The target is a DUF3168 domain-containing protein from a Micromonosporaceae bacterium.

Target sequence: MARATIIERMISKGQLVPYLFAQDAVADAQTAVAMNIMETTATTSTLPVTEYVIPWDFEVVGISIVSSEARTAGTLTVDATIDGTVTGLQAILDATNTIRDTGIQVRGSDVALAGARIGVKLTTASWTPVTGDIAVVVYAIVSLENI

Starting minibinder sequence: SKEDEEFVRKLMQAVQNPKYVPEAIRMLEDQLKRSEMPAAKRATTQMIEYLKNGEYGKARIIVIMIRNYLYKYELN

The predicted pose of the binder on its target:
Amino acid sequence: MARATIIERMISKGQLVPYLFAQDAVADAQTAVAMNIMETTATTSTLPVTEYVIPWDFEVVGISIVSSEARTAGTLTVDATIDGTVTGLQAILDATNTIRDTGIQVRGSDVALAGARIGVKLTTASWTPVTGDIAVVVYAIVSLENI
Amino acid sequence: SKEDEEFVRKLMQAVQNPKYVPEAIRMLEDQLKRSEMPAAKRATTQMIEYLKNGEYGKARIIVIMIRNYLYKYELN
């Protein structure tokens, strides 16, 4: 009886996990600014938390963005990061995608071992309006251990 | 299986010593031919590309992920 390849078996055990990021009232002139994971309104924290620490091996595979207001000018780019380093996975609000966008990564590209961090870096260029709120989701396939 | 353990061992050799890269690529190409899952085909292809291009750090991460899966889910 033919058995699936070990890579097929490994991928079949992966679980899709969403990781959420947000920023209210997105300002222009942001350059690779780390997005918050826990704060969407007023905060008492003096140091923002901007990354998820992942306890299993993982692969970053998707990203999505949605805004509360449509773009009127410029671009807003979000890049998924691993350990603070941008990946090739991004979503962009621009003249075509004024409210929402998604990105998907080629499998095998953005892999990391347990203990690495997932984040998002935000760049705005000539961006308006500066009153909108955004939510970003990074999707990872997480390699769960036996439980 | 012993076959899976040998597969992982040879992939680990290749990411540490380029001498073993041609054999590792042949093994991966054989698995690619047998693979029916699109995601697995893309990951296998990506690994072959990393080895061909000398990107051993990236290939090593994938090999370690395969080894961790094998030891944690299939061998105890």

All structures and binding effects described here are computed predictions, not laboratory measurements.

## Design 1: Tyr69Arg

The Tyr69Arg variant is predicted to bind the target far worse. In the starting design, Tyr69 of the binder's fourth helix lies against target helix residues Ile6, Arg9, Met10 and Lys13. The variant cannot be placed reliably on the target, perhaps because arginine removes the ring and brings positive charge beside two basic residues. The starting design remains the template.

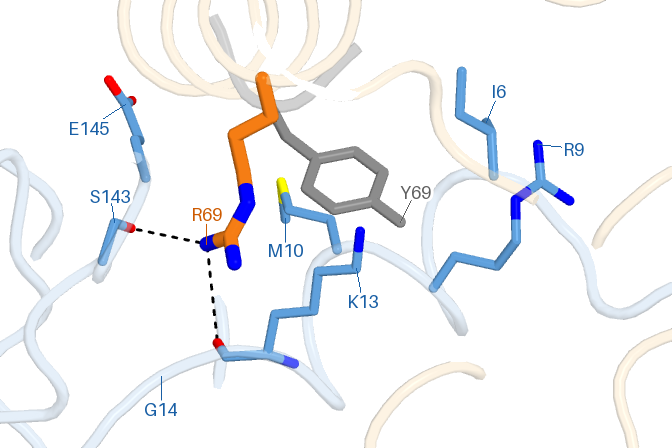
Tyr69Arg with target Ile6, Arg9, Met10 and Lys13, showing the old side chain in gray, the new one in orange and target residues in blue. The close-ups each come from a single predicted structure, whose polar contacts are dashed; some don't hold up in repeat predictions, and the text doesn't count them.

## Design 2: Glu36Asp/Tyr69Trp

Glu36Asp/Tyr69Trp produces much weaker predicted binding. The binder's loop residue Glu36 hydrogen-bonds to target Glu8 through its backbone, which aspartate could also do. The bulkier tryptophan is therefore the likelier problem, though no dependable pose emerges to confirm it. Neither mutation is kept.

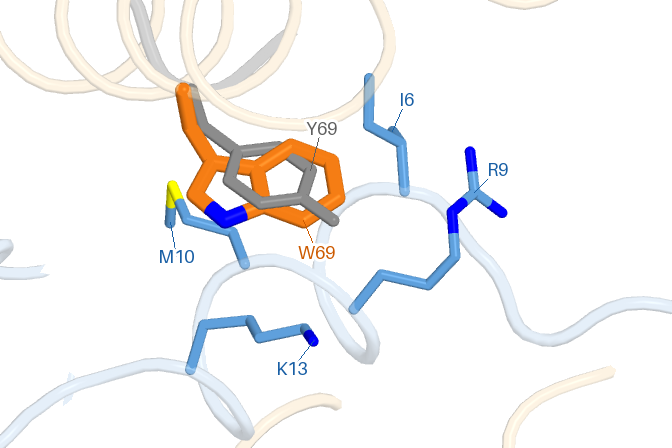
Tyr69Trp with target Ile6, Arg9, Met10 and Lys13.

## Design 3: Ile62Met/Asn76Gln

With Ile62Met/Asn76Gln, the binder is expected to hold the target about as before. In the fourth helix, Met62 trades isoleucine's contact with target Val111 for one with Gly108, and binder Thr44 gains contact with target Ile7. The binder's last residue makes no lasting contact as either amide. The template stays unchanged.

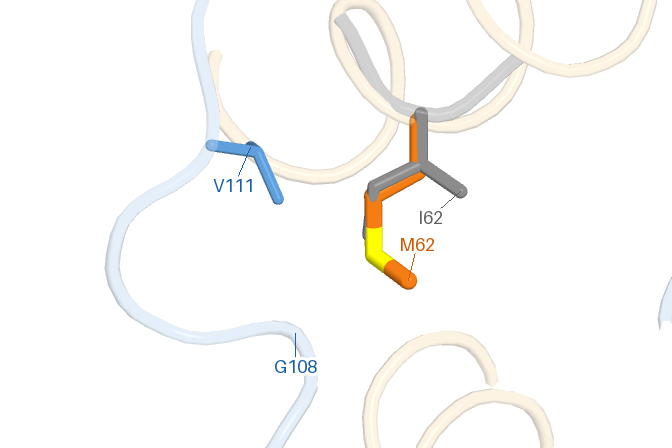
Ile62Met with target Gly108 and Val111.

## Design 4: Ala43Glu

The Ala43Glu variant is predicted to bind better. Alanine, in the binder's third helix, only grazes target Ile7, Ile11 and Arg107. Glutamate reaches far enough to rest against Ile7, Ile11 and Gly108, and binder Ala39 now also meets target Ile11. Filling this space apparently outweighs placing a negative charge near target Glu59. This design becomes the template.

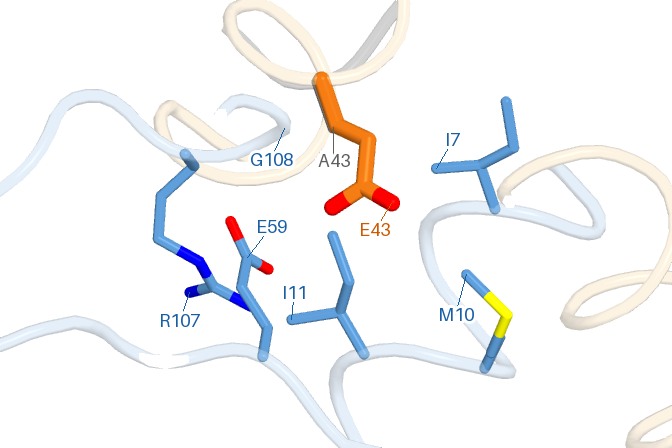
Ala43Glu with target Ile7, Ile11, Glu59, Arg107 and Gly108.

## Design 5: Ile64Glu

Ile64Glu weakens modelled binding sharply and leaves the binder's placement uncertain. In the template, Ile64 on the fourth helix touches target Leu113. A carboxylate is a poor partner for leucine, so losing this hydrophobic pairing may explain the drop. The mutation is discarded.

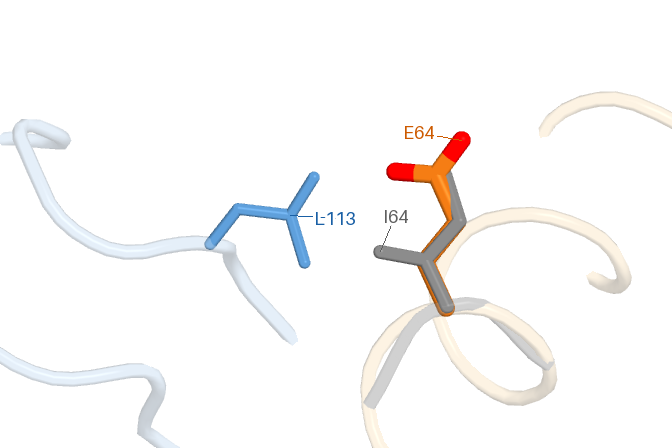
Ile64Glu with target Leu113, the variant laid onto the earlier design's pose.

## Design 6: Ile64Phe/Ile66Ser

With Ile64Phe/Ile66Ser, the binder is expected to bind far less avidly, and no convincing complex forms in the model. Binder Ile66 normally covers target Ile6, Ile7 and Met10, a nonpolar patch that small, polar serine would leave poorly filled. Phenylalanine may also be too bulky beside target Leu113. The two effects cannot be separated, and both mutations are dropped.

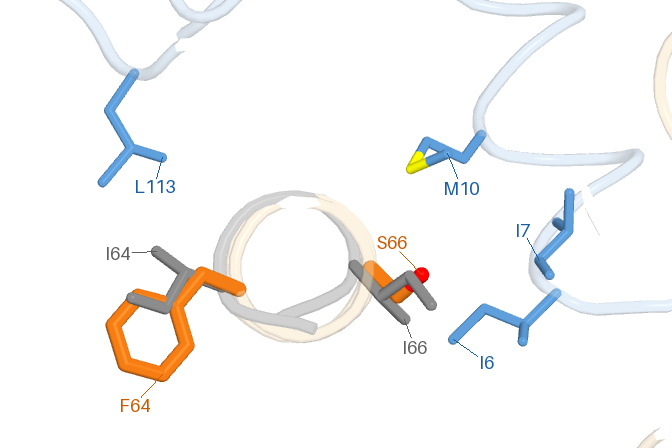
Ile64Phe/Ile66Ser with target Ile6, Ile7, Met10 and Leu113.

## Design 7: Phe7Trp/Glu43Phe

The Phe7Trp/Glu43Phe variant binds better in the prediction. Trp7, in the binder's first helix, touches target Ile6 just as phenylalanine does. Phe43 keeps glutamate's contacts with target Ile7, Ile11 and Gly108 and extends to Met10, Glu59, Arg107 and Val111. Nearby, binder Thr44 gains target Ile7, while binder Ala39 and Ala40 lose target Ile11 and Ile7, respectively.

An uncharged ring plausibly suits this largely nonpolar space between the target's helix and loop, and it removes the like-charge pairing with Glu59. That points to Phe43, though it is not tested alone. Both mutations enter the template.

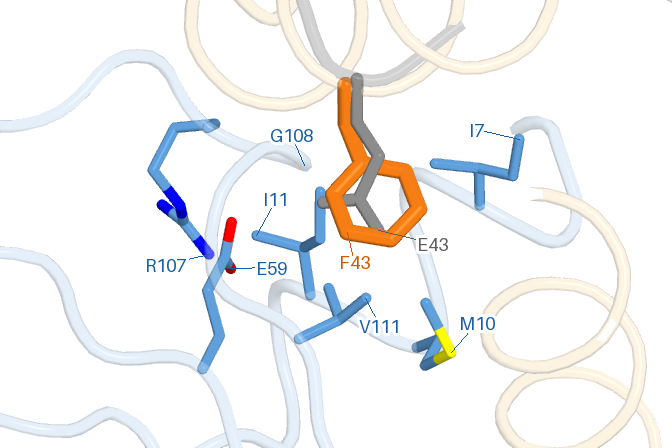
Glu43Phe with target Ile7, Met10, Ile11, Glu59, Arg107, Gly108 and Val111.

## Design 8: Arg42Ala/Tyr56Phe

Arg42Ala/Tyr56Phe produces tighter predicted binding, which the contacts do not explain. Binder position 42, in the third helix, only brushes target Arg107 before and after, and position 56, in the fourth, stays off the interface. Removing a positive charge near Arg107 might help, as might a change in the binder's internal packing. The pair is carried into the template.

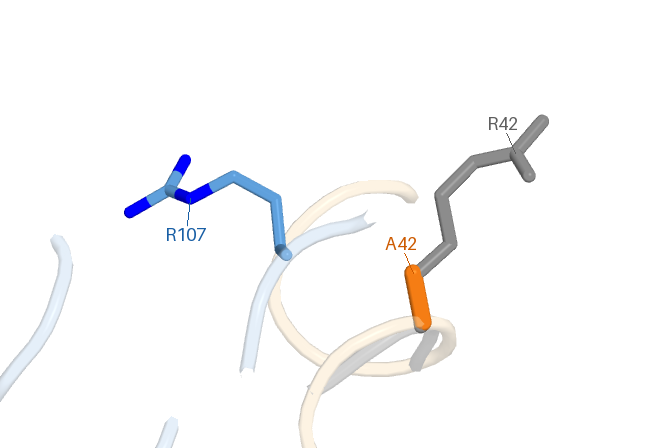
Arg42Ala with target Arg107.

## Design 9: Gln46Leu/Lys58His

With Gln46Leu/Lys58His, the binder is predicted to bind much less avidly and has no reliable pose. In the template, Gln46 of the third helix rests on target Gly108 and hydrogen-bonds to Ser109, while Lys58 of the fourth bonds to the Ser109 backbone. Leucine's side chain cannot hydrogen-bond and histidine has less reach than lysine, so both links to this loop are probably at risk. The template is retained.

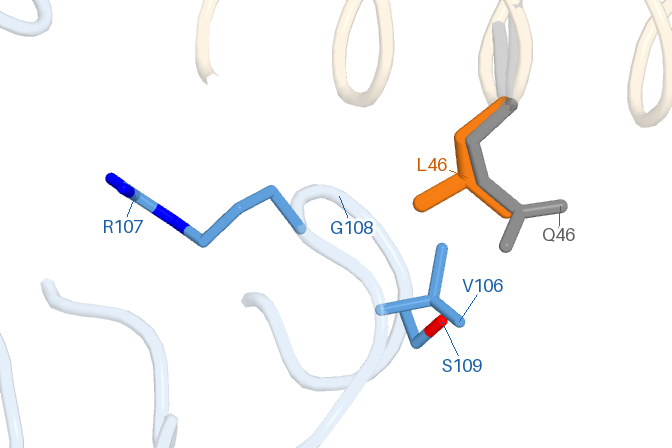
Gln46Leu with target Arg107, Gly108 and Ser109, the variant laid onto the earlier design's pose.

## Design 10: Ile61Tyr

The Ile61Tyr variant is predicted to bind worse. Isoleucine, on the fourth helix, nestles against target Val111, Ala112 and Leu113, whereas tyrosine only skims Val111 and Leu113. Binder Met65 gains target Phe58, but binder Lys58 loses its bond to target Ser109. The long, flat ring seems to fit this loop less well than a compact branched side chain, and Ile61 stays.

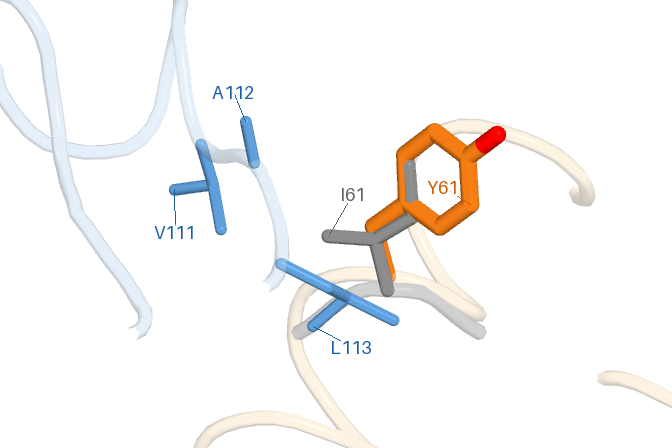
Ile61Tyr with target Val111, Ala112 and Leu113.

## Design 11: Trp7Phe/Asn68His

Trp7Phe/Asn68His leaves predicted binding essentially unaltered. Binder Phe7 still meets target Ile6, and His68 on the fourth helix preserves asparagine's hydrogen bond to target Asp57, although binder Tyr73 lets go of target Leu144. Undoing Phe7Trp at no evident cost supports Phe43 as the main contributor in design 7. The template keeps Trp7 and Asn68.

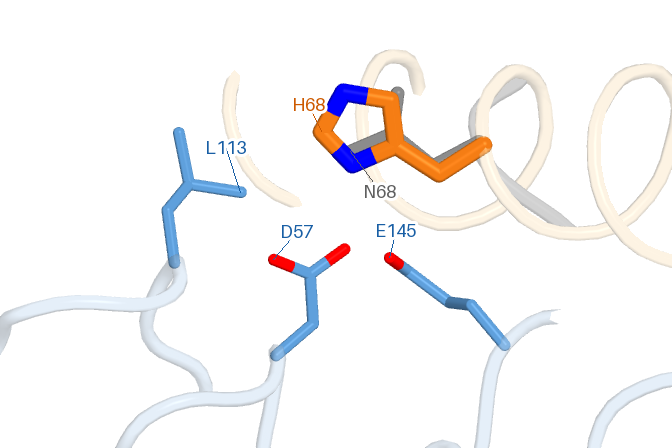
Asn68His with target Asp57, Leu113 and Glu145.

## Design 12: Glu36Asp/Ile64Val

With Glu36Asp/Ile64Val, the binder is expected to bind much as before. Binder Asp36 retains the backbone hydrogen bond to target Glu8, despite bringing a like charge close to it, and Val64 still touches target Leu113. Tolerance of Asp36 here strengthens the suspicion that Trp69 causes the loss in design 2. Neither mutation is adopted.

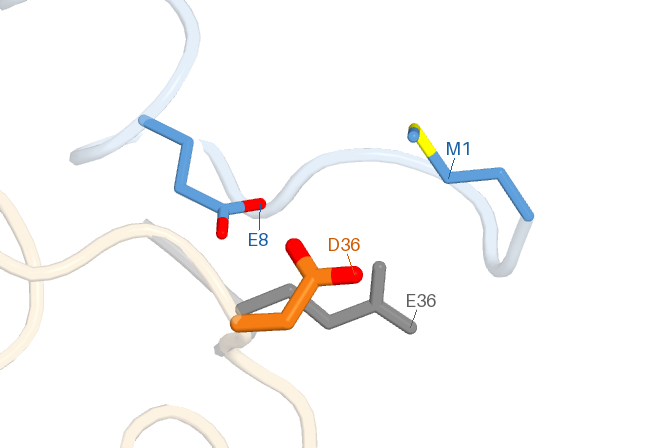
Glu36Asp with target Met1 and Glu8.

## Design 13: Ile66Leu/Tyr69Leu

The Ile66Leu/Tyr69Leu variant binds worse in the model. Binder Leu66 still covers target Ile6, Ile7 and Met10. Leu69 keeps target Arg9, Met10 and Lys13 but no longer reaches Ile6, while binder Tyr50 gains packing against target Gly108. Together with the arginine and tryptophan variants, this suggests that tyrosine's size and shape suit position 69, though Leu66 may share the cost. The template stands.

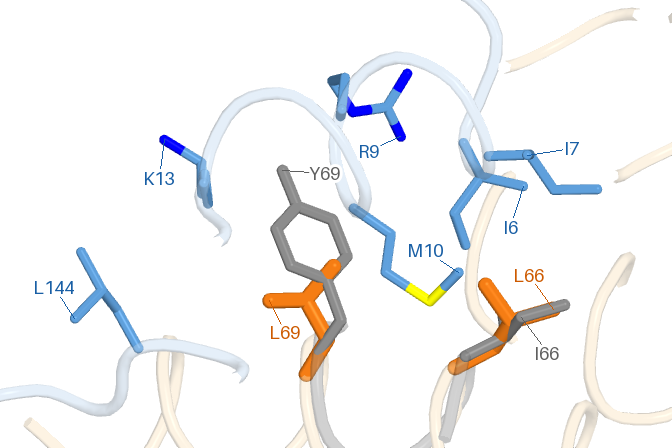
Ile66Leu/Tyr69Leu with target Ile6, Ile7, Arg9, Met10 and Lys13.

## Design 14: Phe43Tyr/Ile64Pro

Phe43Tyr/Ile64Pro produces weaker predicted binding. Binder Tyr43 keeps most of phenylalanine's contacts but loses target Val111. Pro64 still touches target Leu113, yet proline lacks the backbone amide hydrogen a helix needs and may distort the fourth helix. Hydrogen bonds from binder Ser35 to target Glu8 and from binder Tyr50 to target Ser109 also disappear. Either mutation could be responsible, and neither is kept.

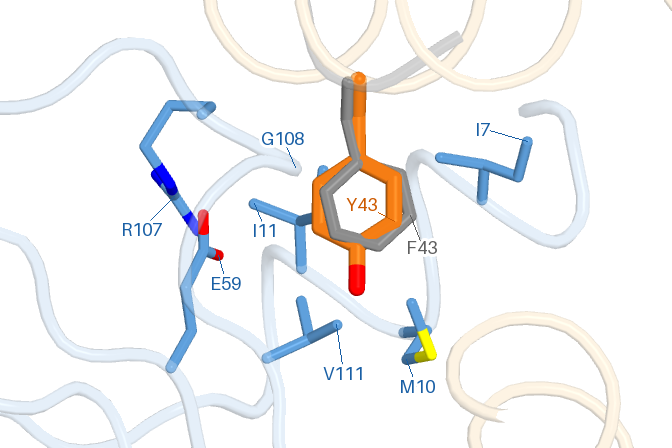
Phe43Tyr with target Ile7, Met10, Ile11, Glu59, Arg107, Gly108 and Val111.

## Design 15: Arg34Asn/Lys72Thr

With Arg34Asn/Lys72Thr, the binder is predicted to bind far less avidly. Arg34, in its second helix, lies against target Thr5, which the shorter asparagine hardly reaches. Thr72, in the fourth helix, still touches target Glu145 but cannot replace lysine's salt bridge, and binder Tyr73 loses its packing on that glutamate. The missing charge pair is a plausible cause, though Asn34 may contribute. Both mutations are set aside.

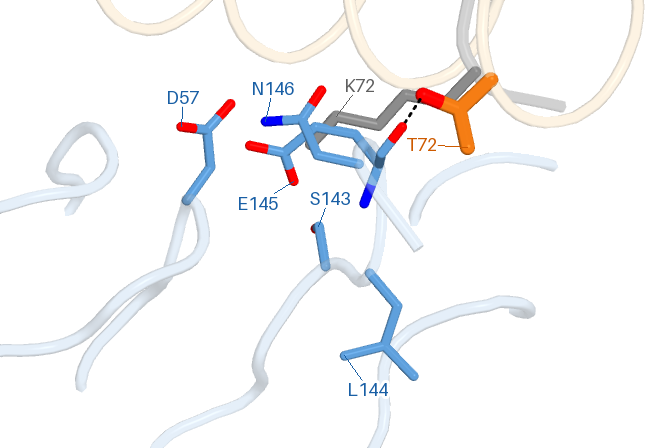
Lys72Thr with target Asp57, Leu144 and Glu145.

## Design 16: Ala40Glu/Ile66Phe

The Ala40Glu/Ile66Phe variant is predicted to bind far worse. Like alanine, Glu40 in the third helix touches target Ile7 and Glu8. It adds a hydrogen bond to target Thr5 but puts negative charge beside Glu8, which loses its hydrogen bonds with binder Ser35 and Glu36. Binder Phe66 keeps target Ile7 and Met10, and binder Trp7 gains Ile7, but both Phe66 and binder Asp4 lose target Ile6. Repulsion and added bulk may together unseat the target helix, so the new hydrogen bond is a poor trade. The template is unchanged.

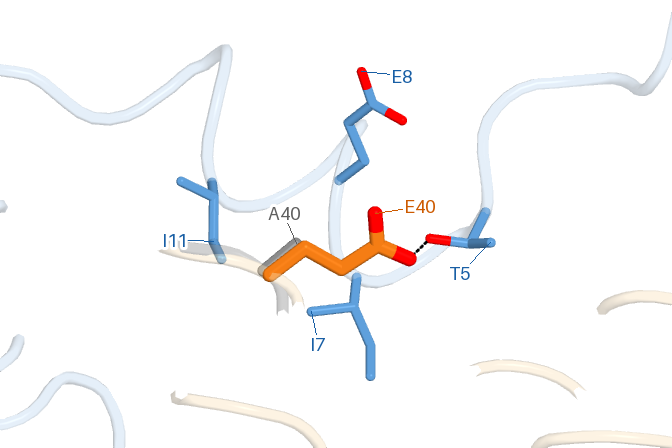
Ala40Glu with target Thr5, Ile7, Glu8 and Ile11.

## Design 17: Lys72Leu/Glu74Asp

Lys72Leu/Glu74Asp produces much weaker computed binding. Near the end of the fourth helix, Asp74 preserves glutamate's salt bridges to target Arg3 and Arg9, but Leu72 loses steady contact with the target, including the bridge to Glu145. Farther away, binder Ala39, Phe43 and Lys58 lose target Arg107, Val111 and Ser109, respectively. As in design 15, a large drop accompanies the removal of Lys72, which implicates its charge without isolating it. The mutations are not kept.

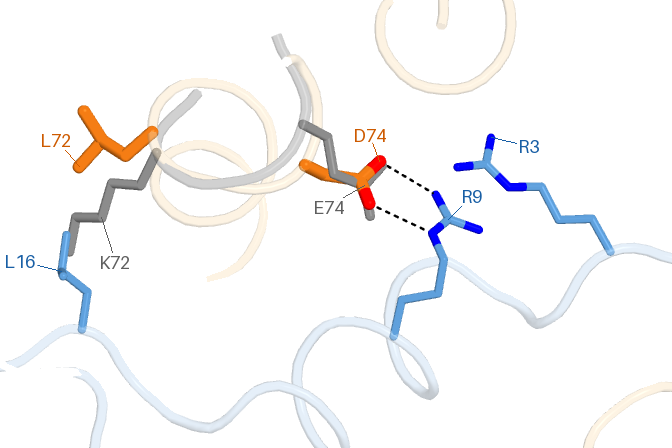
Lys72Leu/Glu74Asp with target Arg3, Arg9 and Leu16, the old binder laid onto the new pose.

## What the predictions favor

The best design overall is design 8, which carries Phe7Trp/Arg42Ala/Ala43Phe/Tyr56Phe relative to the start. It is predicted to bind far better than the starting design, with a confidently modelled interface.

Final sequence: SKEDEEWVRKLMQAVQNPKYVPEAIRMLEDQLKRSEMPAAKAFTTQMIEYLKNGEFGKARIIVIMIRNYLYKYELN

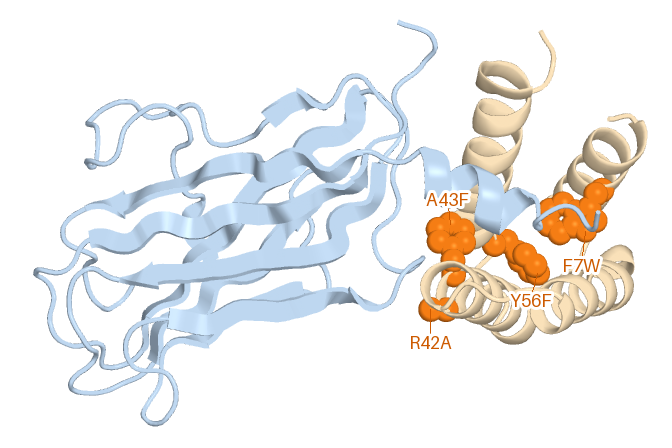
The final complex, with the target in pale blue, the binder in pale orange and side chains that differ from the start as orange spheres.

The predictions favor close nonpolar packing on the target's Ile6–Lys13 helix and its Arg107–Leu113 loop. Binder position 43 sits between them and does best with phenylalanine. On the helix side, the models prefer Tyr69 and a medium-sized aliphatic residue such as Ile66, while position 7 accepts phenylalanine or tryptophan. On the loop side, they prefer compact, branched residues: isoleucine at 61, and isoleucine or valine at 64. Ala42 and Phe56 help as a pair, for reasons that remain unclear.

Around this core, the favored designs keep complementary polar partners. Binder Lys72 pairs with target Glu145, and acids at binder positions 4 and 74 pair with target Arg3 and Arg9. Binder Gln46, Tyr50 and Lys58 hydrogen-bond to target Gly108 or Ser109, binder residues 35–37 hold target Glu8, and asparagine or histidine at binder position 68 meets target Asp57.

The predictions argue against a positive charge at binder position 69, a negative charge at 64 and a large ring at 61. From paired mutations, and so less certainly, they also disfavor other replacements of Tyr69, an acid at 40, serine or phenylalanine at 66, phenylalanine or proline at 64, and giving up Lys72 or the hydrogen bonds to target Ser109.